# A minibinder on the strands and loops of a DUF1801 protein

The starting design was a helical minibinder of 76 residues, which laid its first helix across the strands and loops of its target, a DUF1801 domain-containing protein from Chloroflexota.

Target: MSEAIKDFIESINQDWQAKVCRQLDQTIREAIPDVEARIQYKKPHYLKNGKYAAVYGTAKGWVSFTIFNATSLQPPSDRFEASENGDRITLKILENQDVDYAQLGQMLKEAAATIG

Starting design: LDDLYLDYVSDLVILNLPPNASEERRERVLERAQREVLRRYLAYARAQGGGLSEDERNAALERIAARVVLRVIAAD

Backbone model:
Amino acid sequence: MSEAIKDFIESINQDWQAKVCRQLDQTIREAIPDVEARIQYKKPHYLKNGKYAAVYGTAKGWVSFTIFNATSLQPPSDRFEASENGDRITLKILENQDVDYAQLGQMLKEAAATIG
Amino acid sequence: LDDLYLDYVSDLVILNLPPNASEERRERVLERAQREVLRRYLAYARAQGGGLSEDERNAALERIAARVVLRVIAAD
């Protein structure tokens, strides 16, 4: 976990959101071993070879998780919202929702394989 | 009206703005979208006569934000 990501997560007031963000960070780093992380627009951004692979951030009532380069992904449920052009998908994670981190990791690996 | 609409707008900008857009374009799109979402929501709430539940408010904000963000990006 990079120092900037650690600082972001430590700043999270709601414990359930901090737990989700720690799991997302681990899931992203395991799926994309050469990924680099930085804080942009006050949110963790993860880049492979200088191109965005994933972003997450907290809202008052949820955690948003966005996968880039998702054109060929098949969303596993209606919990995912796609961008207008279909190149990104977002999962909105609520406090009492289970998250299948293994599934997210597989999706990340598939999307990031297109980044080169 | 609390800060909830700001979260919807932020998520939708991340989802839809070209990922290599300049910081200036992102800030401009955010500011315009936030202002327009608030304006449209207040007009909608007044047309409903008030009394929206929190679920109805959240659904209206999310729906309005989705339309507004795409429109603001396209117009920029």

All structures and changes in binding described here were computed, and none was measured.

Early in helix 1, the binder's Leu4, Asp7, Tyr8 and Asp11 gathered around target Trp62. Farther along, the binder's backbone from Ile14 to Leu17 hydrogen-bonded to target Arg88. The following loop rested on target Tyr52 and Phe68, helix 2 reached Tyr41, and helix 3 passed Glu81, Glu84 and Lys92. Each candidate was made from the best design so far, the parent, and compared with it.

## Helix 1, the loop and helix 2

The first candidate combined D7F, E23Q and R26W, and there was reason to expect much weaker binding. In the parent, Asp7 lay against target Ala59 and Trp62 and hydrogen-bonded to the Lys60 backbone, while in helix 2 Arg26 leaned on target Tyr41 and Glu23 grazed it. Phenylalanine cannot make a side-chain hydrogen bond, but the candidate had no reliable placement, and no one mutation could be blamed.

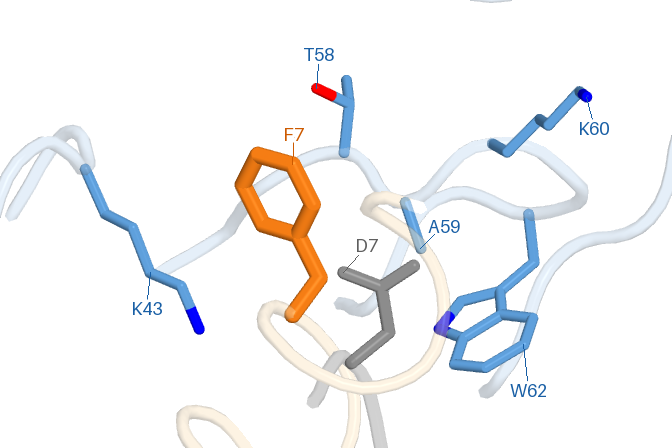
D7F is shown near target Ala59, Lys60 and Trp62, with the old side chain gray, the new one orange and target residues blue. Throughout, dashed lines are the polar contacts of just the one model drawn; the discussion ignores those that don't recur across predictions.

The predicted affinity conferred by S10E, E24R and R57Q trailed the parent's by a wide margin. Binder Ser10 had only brushed target Lys43, and Glu24 and Arg57, in helices 2 and 3, had no lasting partners. A glutamate near a lysine might seem attractive, yet no dependable complex emerged, and the contacts did not explain why.

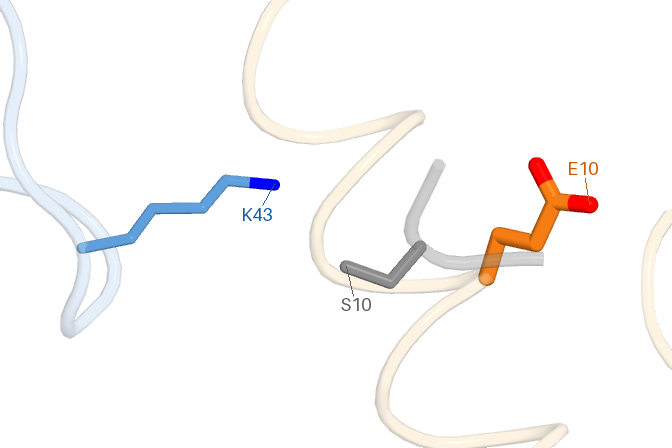
S10E is shown beside target Lys43.

In the P18Q candidate, modelled recognition of the target was far poorer. Pro18, in the binder's loop, had made only glancing contact with target Arg88, and the new binding arrangement was uncertain. Proline restricts the backbone, so it may have served to hold the loop in shape.

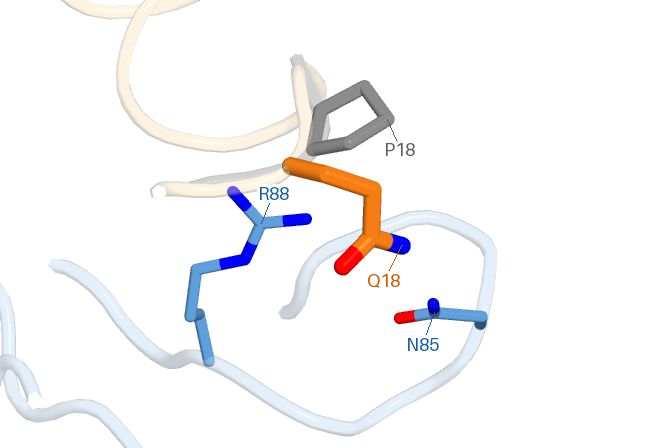
P18Q is laid onto the parent's pose near target Asn85 and Arg88.

R26Y was expected to make binding much stronger, and this candidate became the parent. Like the arginine, binder Tyr26 rested against target Tyr41. Nearby, binder Ile14 gained contact with Tyr41 while leaving target Val55, and the backbone of binder Pro19 gained hydrogen bonds to target Gln40 and Tyr41. A tyrosine ring plausibly gave Tyr41 a firmer surface than flexible arginine had. The earlier tryptophan, accompanied by other mutations, was no clean test of that idea.

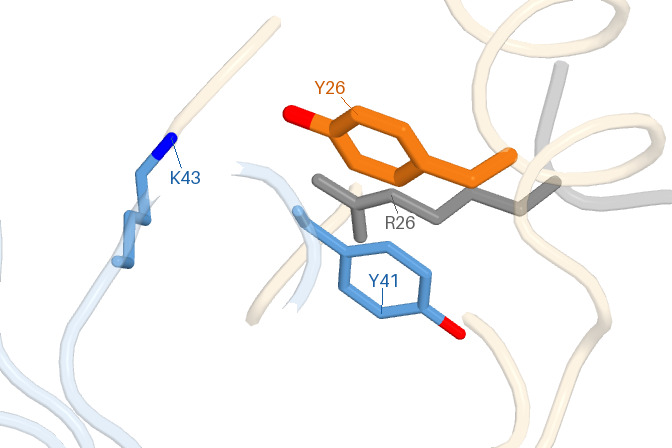
R26Y is shown with target Tyr41 and Lys43.

Together, D11G, P19Y and E62S gave a computed affinity far below the new parent's. Binder Asp11 had hydrogen-bonded to target Trp62 and Ser64, and binder Pro19 had nestled against target Tyr52 and Phe68. Replacing Glu62 in helix 3 removed a negative charge near target Glu81, but any relief was presumably outweighed by the other changes. The candidate could not be placed with confidence.

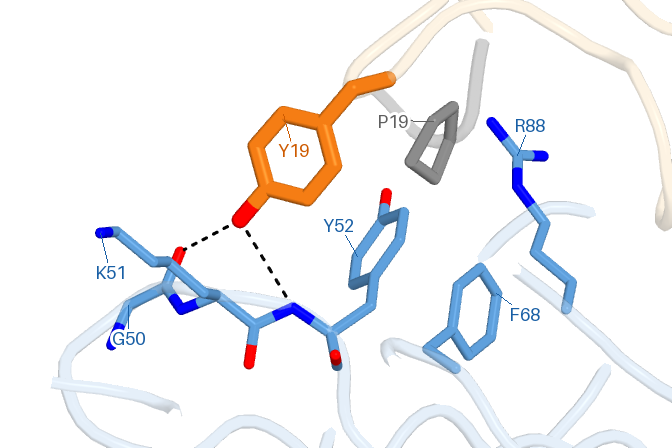
P19Y is shown among target Tyr52, Phe68 and Arg88.

With Y26E, predicted recognition was far poorer than in the parent. The binder lost the ring that had met target Tyr41, and no trustworthy arrangement remained. A small, charged carboxylate was probably a poor partner for that aromatic surface.

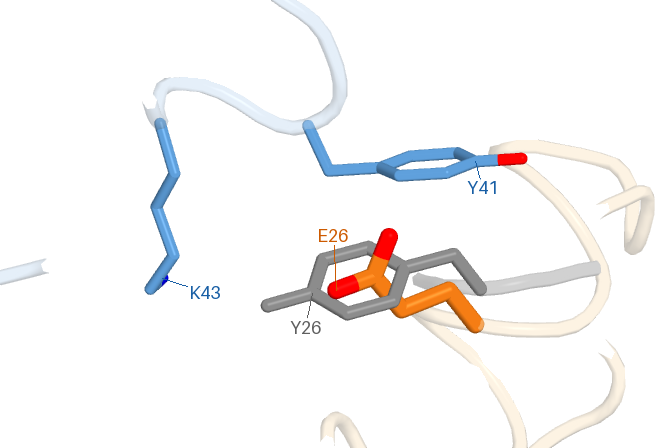
Y26E is shown with target Tyr41 and Lys43.

## The patch around target Arg88

There was reason to expect that L15R made binding much weaker. Near the end of helix 1, Leu15 had fitted among target Glu81, Ala82, Ser83, Arg88, Ile89 and Thr90. Arginine formed a salt bridge with Glu81 but kept only the packing on Thr90. Binder residues 15 and 16 also lost their backbone hydrogen bonds to Arg88. The new charge pair apparently could not repay the loss of a close fit.

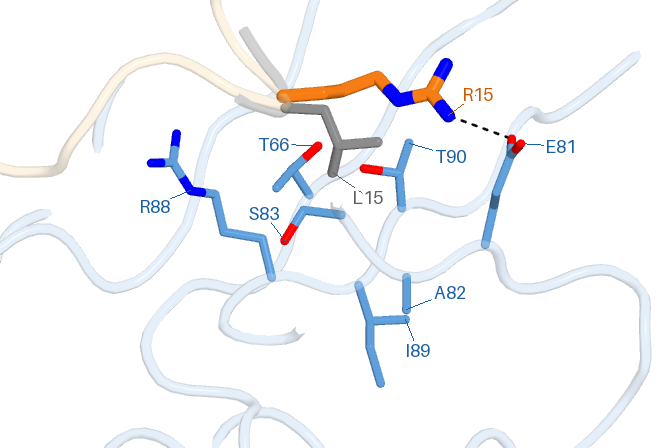
L15R is shown among target Glu81, Ser83, Arg88 and Thr90.

The modelled affinity conferred by D3E, L15E and Y26R fell far short of the parent's. The binder sat differently: residue 3 gave up a salt bridge with target Lys60 and merely skimmed Arg88, while residues 15 and 26 had no stable contacts. Losing both the leucine and the tyrosine probably mattered, though their shares could not be separated.

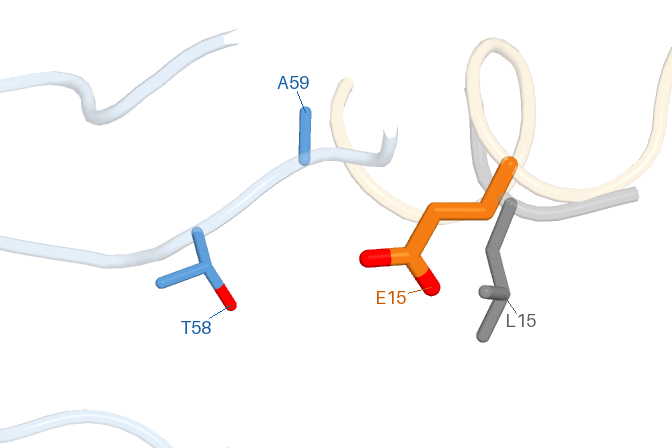
L15E is shown near target Thr58 and Ala59, with the old binder laid onto the new pose.

## Helix 1 beside target Trp62

In the candidate carrying D11E, N20V and Y26G, computed recognition was far poorer, with no settled placement. Glutamate kept the charge of binder Asp11 but lengthened its reach toward target Trp62 and Ser64. Loop residue Asn20 had scarcely met target Tyr41 and Tyr52. Because glycine also removed the binder's Tyr26 ring, the cost of the longer acid remained unknown.

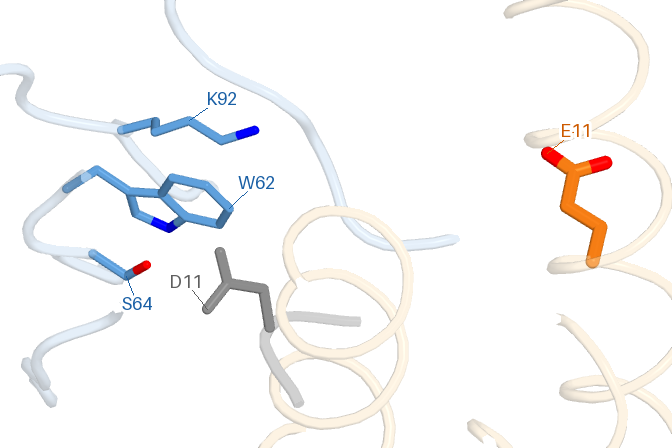
D11E is laid onto the parent's pose near target Trp62, Ser64 and Lys92.

Y8D was expected to weaken binding. Binder Asp8 still touched target Trp62 and added a salt bridge with Lys92. However, binder Leu4 shifted from Trp62 to target Lys60, and the backbones of binder Asn16 and Pro19 lost hydrogen bonds to target Arg88 and Gln40, respectively. In this parent, the aspartate may have drawn the helix slightly out of position.

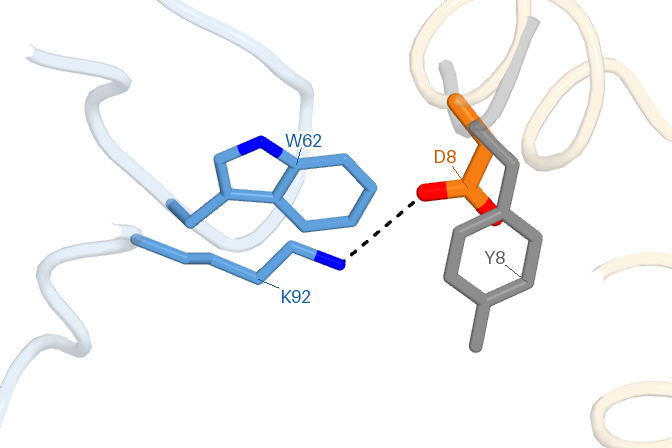
Y8D is shown with target Trp62 and Lys92.

With D11A, N20D and Y26R, predicted affinity lagged far behind the parent's. Alanine could not supply the hydrogen bonds from binder Asp11 to target Trp62 and Ser64, and Asp20 added charge to the binder's loop. No convincing complex formed in the model, and the return to the less favored Arg26 obscured what the other mutations did.

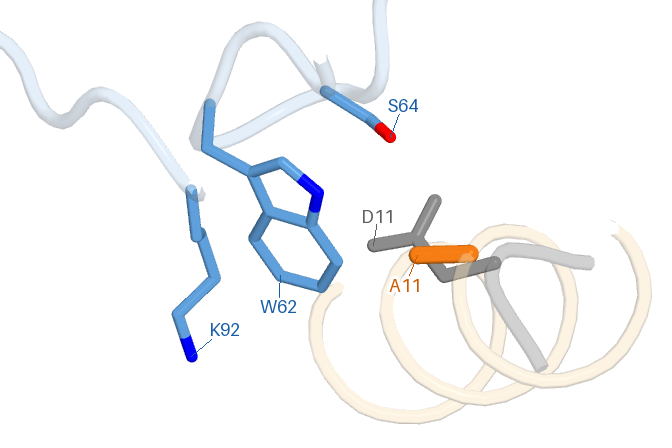
D11A is shown with target Trp62, Ser64 and Lys92.

Recognition by the D11T, N20M and S22V candidate was modelled as far poorer, and its position was unresolved even with Tyr26 retained. The binder's Asn20 and Ser22 had been only marginal neighbors of target Tyr41, whereas its Asp11 had made specific hydrogen bonds. Every replacement of Asp11 accompanied a large predicted loss, which suggested that it mattered, although it was never changed alone.

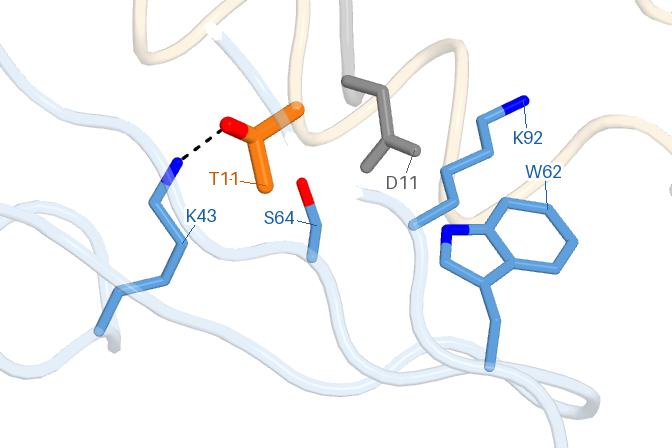
D11T is shown among target Lys43, Trp62, Ser64 and Lys92.

## The end of helix 1 and the adjoining loop

There was reason to expect much weaker binding from I14D. Binder Ile14 had lain against target Tyr41 and Lys43. Aspartate kept the backbone hydrogen bond to target Arg88 and made a salt bridge with Lys43, but no longer packed against Tyr41. This site seemed to prefer nonpolar bulk, perhaps because stripping water from a carboxylate costs more than the salt bridge returns.

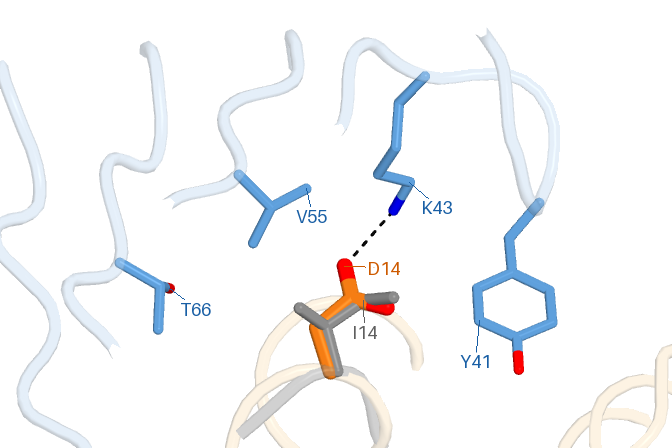
I14D is shown among target Tyr41, Lys43, Val55 and Thr66.

The computed affinity conferred by S22Y was far below the parent's. Where the loop's serine had lightly touched target Tyr41, tyrosine settled on target Tyr52 and Phe68, and binder Pro19 gained contact with Arg88. Meanwhile, binder Asp3, Ile14 and Leu15 lost contact with target Lys60, Tyr41 and Ile89, respectively. Making room for the ring may have disturbed the seating of helix 1.

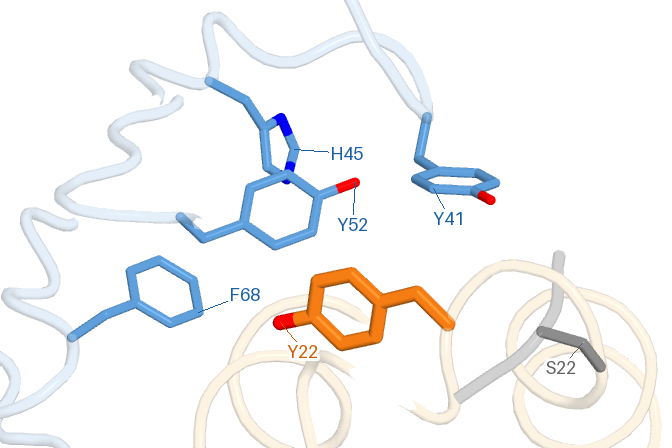
S22Y is shown near target Tyr41, Tyr52 and Phe68, with the old binder laid onto the new pose.

In the N16D candidate, predicted recognition was far poorer. Binder Asn16 had rested on target Ser83 and hydrogen-bonded to the Glu84 backbone. Aspartate has nearly the same shape, but lacks the amide hydrogen-bond donor and would bring negative charge to an acidic loop. Either could account for the lack of a well-defined complex.

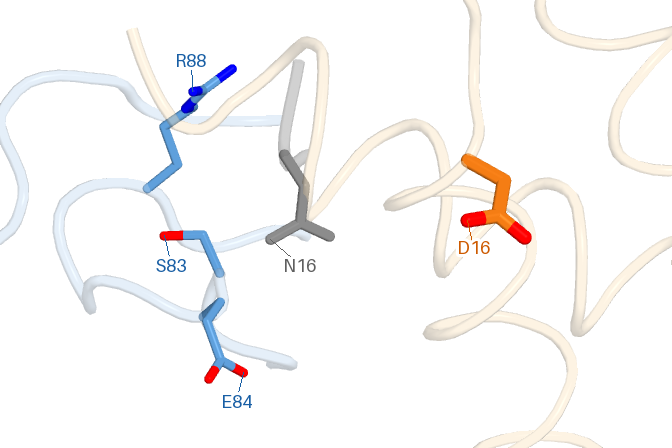
N16D is laid onto the parent's pose near target Ser83, Glu84 and Arg88.

## The flank by target Glu81, Lys92 and Trp62

L6K, L12Q and N58H together were expected to strengthen binding, and all were carried into the next parent. In helix 1, Leu12 had hardly reached target Glu81, whereas Gln12 hydrogen-bonded to it. Binder Lys6 made no regular contact, and His58 in helix 3 just brushed target Trp62. Binder Tyr8 gained a hydrogen bond to target Lys92, although the binder lost Asp3's salt bridge to Lys60, Ile14's packing on Tyr41 and Glu23's hydrogen bond to the Tyr41 backbone. An amide suits a carboxylate neighbor, making Gln12 a plausible contributor, but no candidate isolated it.

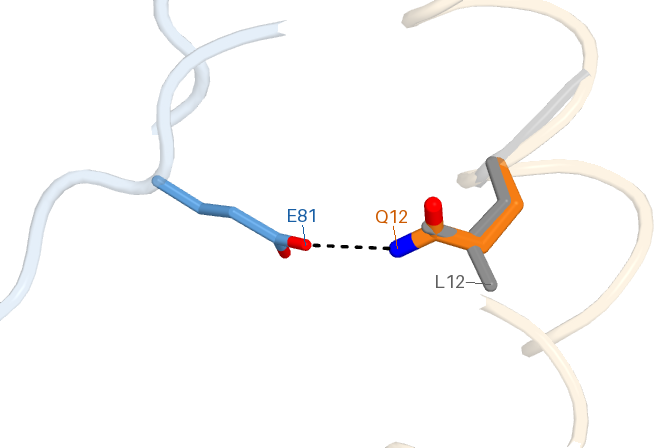
L12Q is shown beside target Glu81.

The predicted affinity conferred by L4Y, Y8S and E23Q roughly equalled that of the parent, which was kept. Binder Tyr4 lay on target Trp62 as leucine had, while Ser8 only grazed that ring and lost the hydrogen bond to target Lys92. Binder Gln23 stayed at the fringe of target Tyr41. Binder Glu62 exchanged its closeness to target Glu81 for a salt bridge with Lys92, so gains and losses may have cancelled.

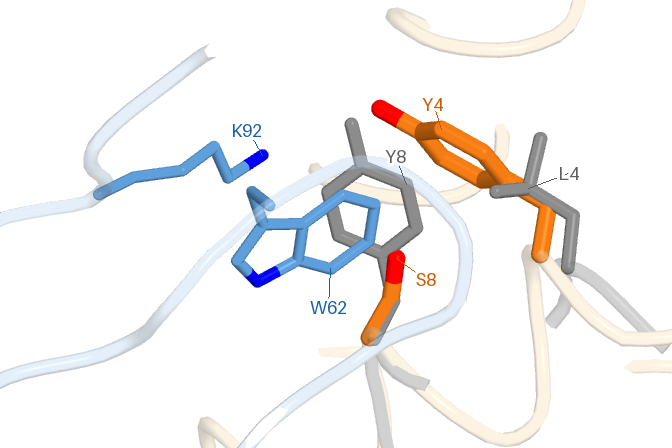
L4Y and Y8S are shown with target Trp62 and Lys92.

## The interface as a whole

The best design carried L6K, L12Q, R26Y and N58H. It was predicted to bind far better than the start, with a confidently modelled interface.

Final design: LDDLYKDYVSDQVILNLPPNASEERYERVLERAQREVLRRYLAYARAQGGGLSEDERHAALERIAARVVLRVIAAD

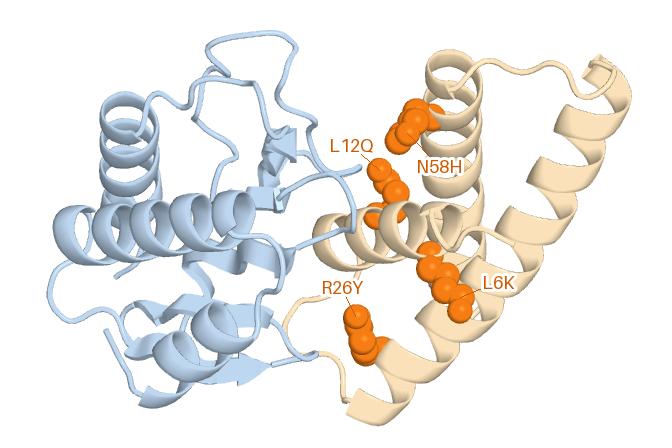
The final complex is shown with the target pale blue, the binder pale orange and the side chains that differ from the start as orange spheres.

The predictions favored a binder with tyrosine at position 26 against target Tyr41, and nonpolar side chains at 14 and 15, against target Lys43 and the Arg88 patch. They also favored a neutral amide at 16, proline at 18 and a small residue at 22. Evidence from combined mutations, which was less direct, supported aspartate at 11 for target Trp62 and Ser64, glutamine at 12 for Glu81, and proline at 19 for Tyr52 and Phe68. Binder positions 4 and 8 allowed some variation around Trp62, though aspartate at 8 was disfavored.

The changes to avoid, by these predictions, were charge at binder positions 14, 15, 16 or 26 and a bulky ring at 22. New salt bridges at 8, 14 and 15 each came with weaker predicted binding, so the models favored preserving close packing and the backbone hydrogen bonds to target Arg88 over adding a charge pair.